Scientist: The target is glycerate 3-kinase.

Target sequence: MLYFESDKLKTRVVDVEEKYFEHFQEDFPIFEVLSEMPTADEVEKLEKSVADCISNDKPYPKSDDYADKLY

Starting minibinder: SEEEELIKLVEEHIEELLKVAEEFKKKGATLTFYPGKPYKAKGMVVLALTIQFVKGDEVKYLPFYFLKNPNMPPDYPSVEEIRKELEKLQ

Predicted complex (target, then binder):
């Protein structure tokens, strides 16, 4: 479960999760970027990652699941 | 497997959340449930349940996370905790 130190951090994460889900119709793998108690720096990295995915029209790669599949 | 355990928990939550959805519908809000695909990150298995909330012209998406670390019980919100988060959107 995610624990946010402030409502501002929670709102920022929820906003980018909504944008990603709306664009790709799948959840962003946020635990690739966030700890369970996200810092402001982790949230900024998430926001940049989501913006890059949407801009390039490419979903974020999932590390262990994608590493185990030889496509 | 850990993935199957989380899938079962999410499915059980959705069954209870259908009752919550009927309550929200009486207040003019439609809930739709989108279970995600399990993935591994930082040594744990993660499965998101995303709930779409629609009321009038307003559309919101709220994700809830089901986590499984090795040799630990799964960590996830209760149905009541999910209801309380959804009530904040009313």

All structures and effects here come from computation, not from experiment.

Does the binder mutant K60R retain, exceed or fall short of the starting design's binding?

Colleague: It is predicted to exceed it. On the binder's fourth strand, Lys60 only grazes target Glu18, whereas arginine lies against it and forms a salt bridge, probably helped by its longer reach. This mutant becomes the reference, the design that further changes build on.

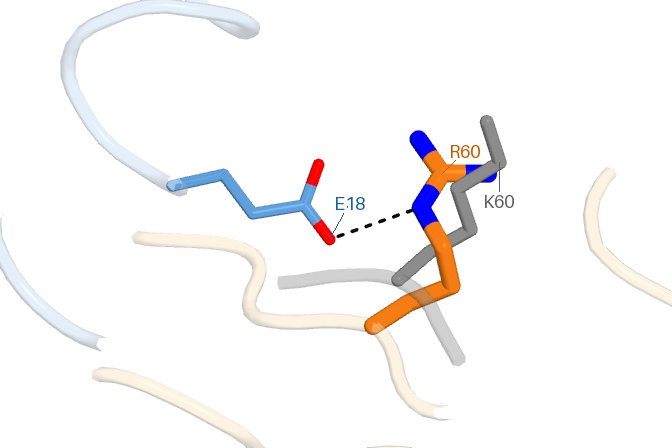
K60R beside target Glu18, with the old side chain gray, the new one orange and target residues blue. The close-ups each come from a single predicted structure, whose polar contacts are dashed; a bond that most other predictions lack is treated as absent in the text.

Scientist: Where does M44Y/D75M land relative to the reference?

Colleague: On par in the predictions, so neither change stays. Binder position 44, on strand three, trades packing on target Phe31 for a hydrogen bond to Glu36. Loop position 75 sheds a negative charge near that glutamate but loses its hydrogen bond to the target's Met1 backbone. Gains and losses may cancel.

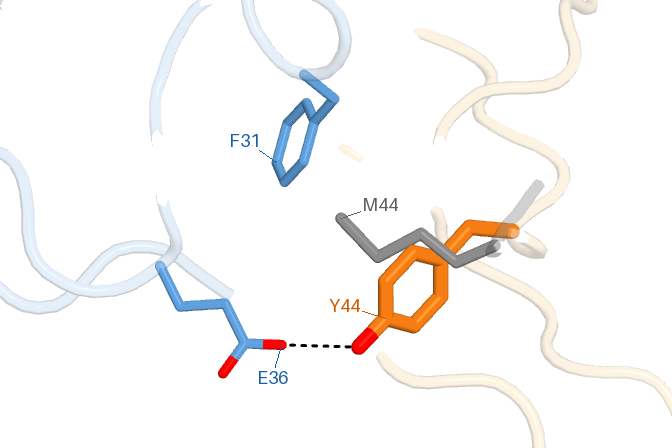
M44Y with target Phe31 and Glu36.

Scientist: Is R60I/D75N worth pursuing?

Colleague: No, predicted binding is far worse. Isoleucine cannot keep the salt bridge to target Glu18, which may contribute, but no reliable bound arrangement emerges, so neither change can be singled out.

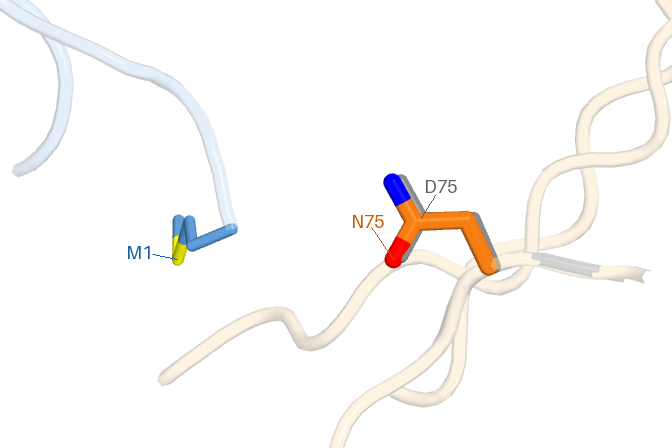
D75N with target Met1.

Scientist: How would binding shift if the binder took on K40R?

Colleague: It is not expected to shift. Either side chain on strand two only brushes target Glu32 and Ser63, and arginine loses a faint touch on Asp64. The reference keeps Lys40.

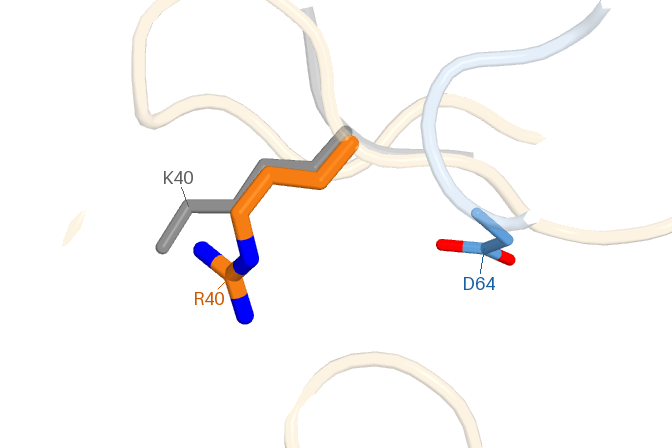
K40R with target Asp64.

Scientist: Would swapping the reference for A41L improve our hit?

Colleague: No, it is a predicted setback. On strand two, alanine already rests against target Phe31 and Glu32, and leucine meets the same pair. Contacts even appear elsewhere, so they don't explain the loss; the site may be too tight for leucine.

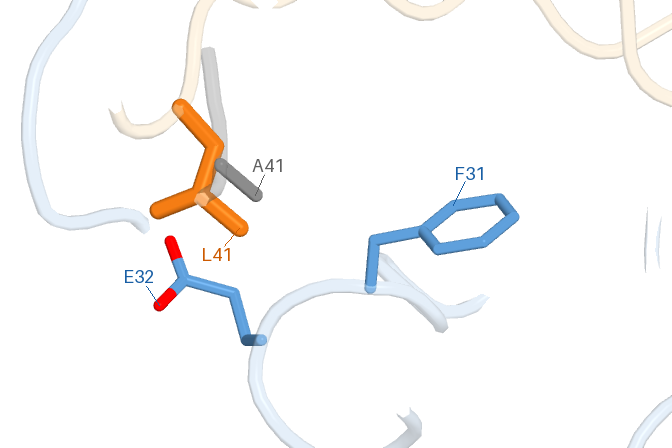
A41L with target Phe31 and Glu32.

Scientist: What is the net effect of E3P/L18K?

Colleague: A large computed gain in binding, making this the reference. Both positions are in the binder's first helix and previously made no lasting contact. Pro3 now sits against target Tyr66, while Lys18 stays unengaged. Binder Ile7 and Pro38 also meet target Tyr71, and binder Lys42 hydrogen-bonds to the target's Leu34 backbone. Covering those aromatic rings plausibly helps, though the two changes' contributions can't be separated.

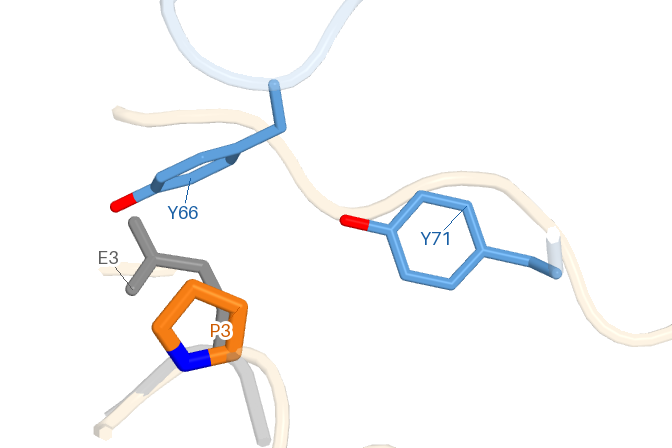
E3P with target Tyr66 and Tyr71.

Scientist: Does P77W retain, exceed or fall short of the reference's binding?

Colleague: It retains it, as modelled. Tryptophan in this binder loop leans on target Met1, which proline hardly reaches, but a chain end may be too mobile to reward that. Pro77 stays.

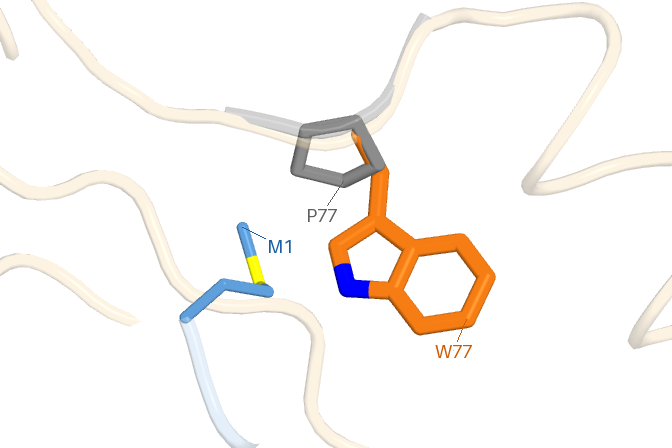
P77W with target Met1.

Scientist: Where does K37E/L62W land?

Colleague: Below the reference in predicted binding. Binder loop residue 37 leaves target Tyr71 for a salt bridge with Lys62. On strand four, the binder's own position 62 swaps a glancing contact with target Glu18 for packing on Val14. Binder Ile7 and Pro38 also release the tyrosine, and Lys42 loses its hydrogen bond, which may outweigh the gains.

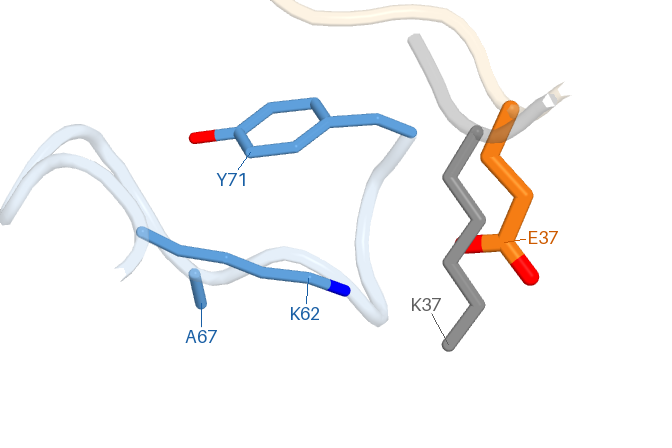
K37E with target Lys62, Ala67 and Tyr71.

Scientist: Is R60L/L67E worth pursuing?

Colleague: No, it is predicted to bind far worse. Binder Leu60 still touches target Glu18 but cannot pair with its charge. Along the same strand, Glu67 gives up packing on target Phe31 and, despite bonding to Met1's backbone, brings negative charge near Glu36. Binder Tyr39 and Asp75 also lose hydrogen bonds to the target backbone. Either change could hurt.

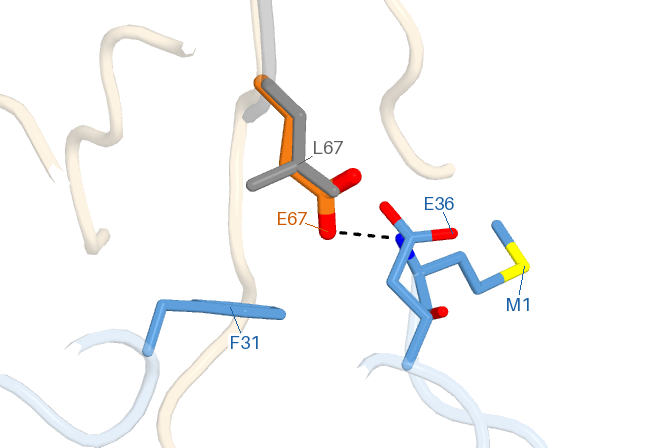
L67E with target Met1, Phe31 and Glu36.

Scientist: How would binding shift with E4K/P77I?

Colleague: The prediction is no real shift, so the reference stands. First-helix position 4 exchanges a salt bridge with target Lys69 for packing on Tyr71, perhaps an even trade. Binder Ile77, like proline, just skims target Met1.

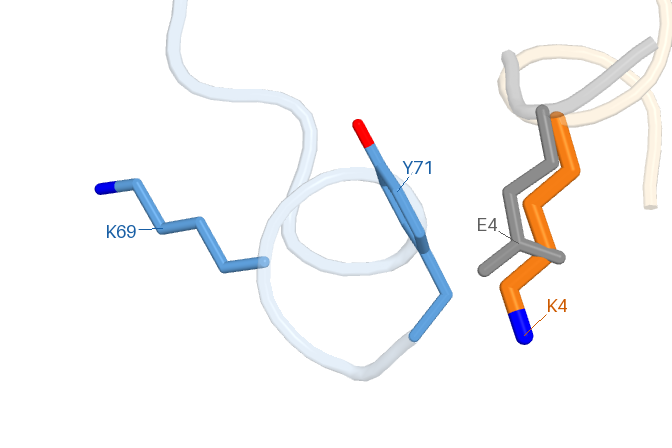
E4K with target Lys69 and Tyr71.

Scientist: Would moving to A48P/Y65L improve our hit?

Colleague: No, it is computed to be a lateral move and isn't kept. Binder Pro48, on strand three, meets target Asp27 as alanine does. Binder Leu65, on strand four, stays against target Ile30 and Phe31 but loses tyrosine's hydrogen bond to Glu17. New contacts, including a hydrogen bond from binder Thr50 to target Asp27, may compensate.

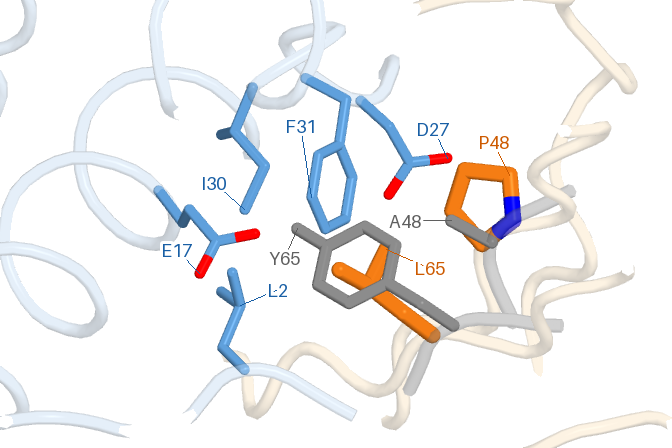
Y65L and A48P with target Leu2, Glu17, Asp27, Ile30 and Phe31.

Scientist: What is the net effect of R60Q/L67I?

Colleague: A net loss in predicted binding. Binder Ile67 preserves the contact with target Phe31, but neutral Gln60 loses the salt bridge and scarcely reaches target Glu18. That is the likelier cause, although the changes come together.

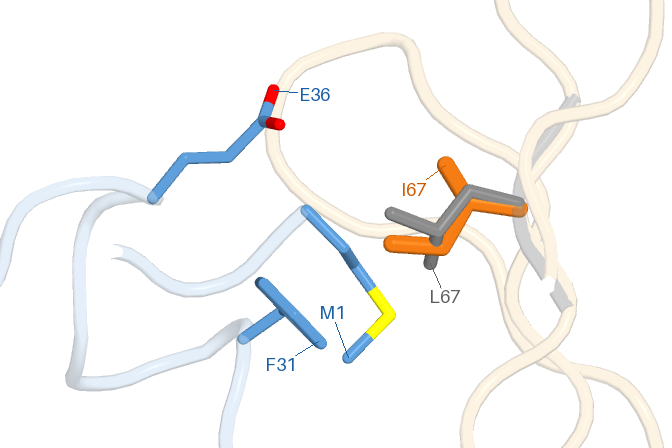
L67I with target Met1, Phe31 and Glu36.

Scientist: Does Y34K/Y65Q retain, exceed or fall short of the reference's binding?

Colleague: It exceeds it in the predictions and becomes the reference. Binder Lys34, on strand one, lies against target Phe21 as tyrosine does. Binder Gln65 keeps both the hydrogen bond to target Glu17 and the packing on Ile30 and Phe31. The benefit may be indirect: binder Met44, Tyr61 and Leu67 gain contacts with target Glu36, Gln25 and Met1, respectively, although binder Pro3 and Lys42 lose theirs.

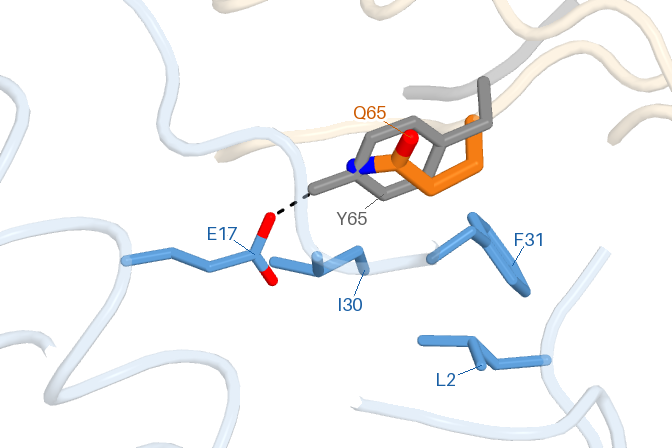
Y65Q with target Leu2, Glu17, Ile30 and Phe31.

Scientist: Where does A48I/E81D land?

Colleague: On par, as modelled, leaving the reference unchanged. Binder Ile48 reaches target Ile30 as well as Asp27, but binder Gln65 loses its bond to target Glu17, possibly offsetting that. In the second helix, the shorter Asp81 loses a faint contact with target Met1.

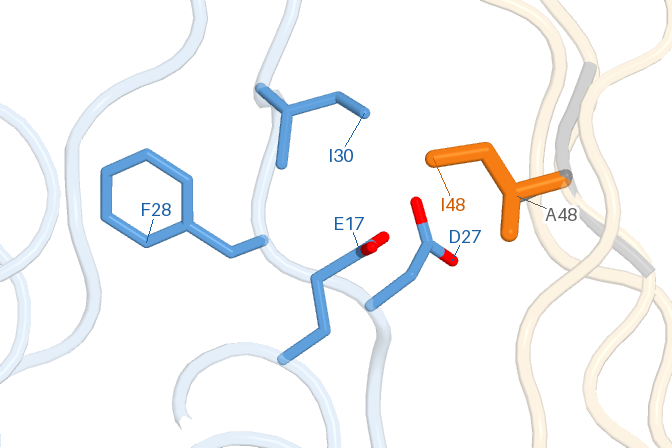
A48I with target Glu17, Asp27, Phe28 and Ile30.

Scientist: Is P63M/E81D worth pursuing?

Colleague: Yes, it is predicted to bind better, and both changes join the reference. On strand four, Met63 keeps proline's contact with target Glu17 and extends to Phe21, a good partner for a flexible, nonpolar side chain. Binder Pro3 meets target Tyr66 and Tyr71, and binder Lys42 regains its hydrogen bond. Position 81 only brushes target Met1 before and after, so methionine seems the likelier contributor.

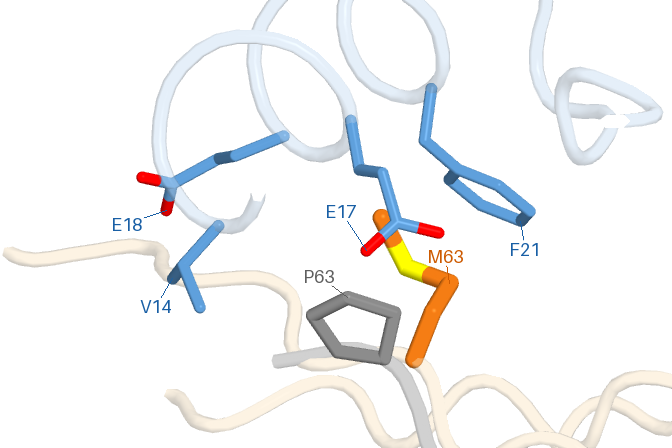
P63M with target Val14, Glu17, Glu18 and Phe21.

Scientist: How would binding shift with A48R/D81H?

Colleague: It is expected to weaken greatly. The complex cannot be modelled reliably, so contacts offer no explanation. Arginine might be too bulky where binder Ala48 meets target Asp27, despite the opposite charges, but histidine could also matter.

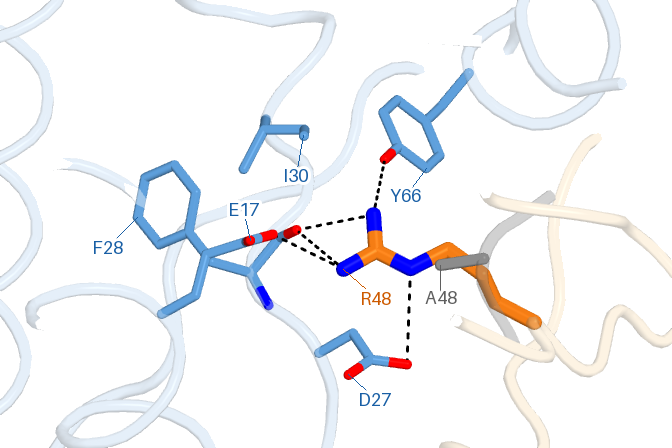
A48R with target Glu17, Asp27, Phe28, Ile30 and Tyr66.

Scientist: Which design is best overall?

Colleague: The one carrying E3P/L18K/Y34K/K60R/P63M/Y65Q/E81D, predicted to bind far better than the start.

Its sequence: SEPEELIKLVEEHIEELKKVAEEFKKKGATLTFKPGKPYKAKGMVVLALTIQFVKGDEVRYLMFQFLKNPNMPPDYPSVEDIRKELEKLQ

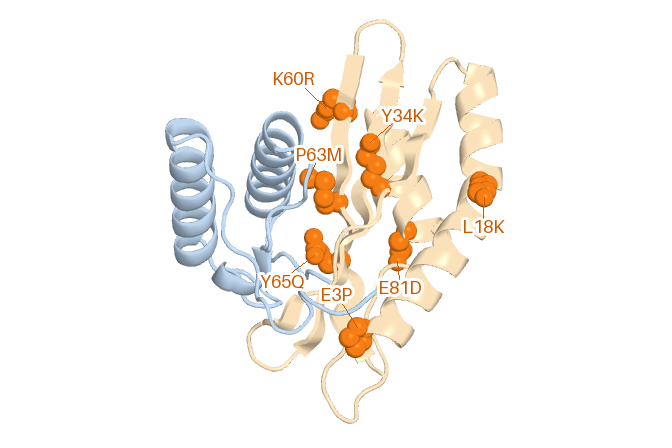
The final complex, with the target pale blue, the binder pale orange and changed side chains as orange spheres.

Scientist: What does this target want from a binder?

Colleague: The predictions favor strands that cover its exposed nonpolar residues while pairing with nearby acids. Around target Glu17, Glu18 and Phe21, that means binder Arg60 for the salt bridge, Tyr61 for packing and hydrogen bonds, and methionine at 63. Target Phe31 suits nonpolar partners at binder positions 44, 46 and 67, with a small alanine at 41. Glutamine at 65 is favored together with lysine at 34. Binder Tyr39 and Lys42 hydrogen-bond to the target backbone, while Pro3 and Ile7 cover the target's Tyr66 and Tyr71.

They disfavor leucine at 41 and, on the less certain evidence of paired changes, replacing Arg60, putting an acid at 67 or arginine at 48, and uncovering target Tyr71. Extra bulk against target Met1 alone brings no predicted gain.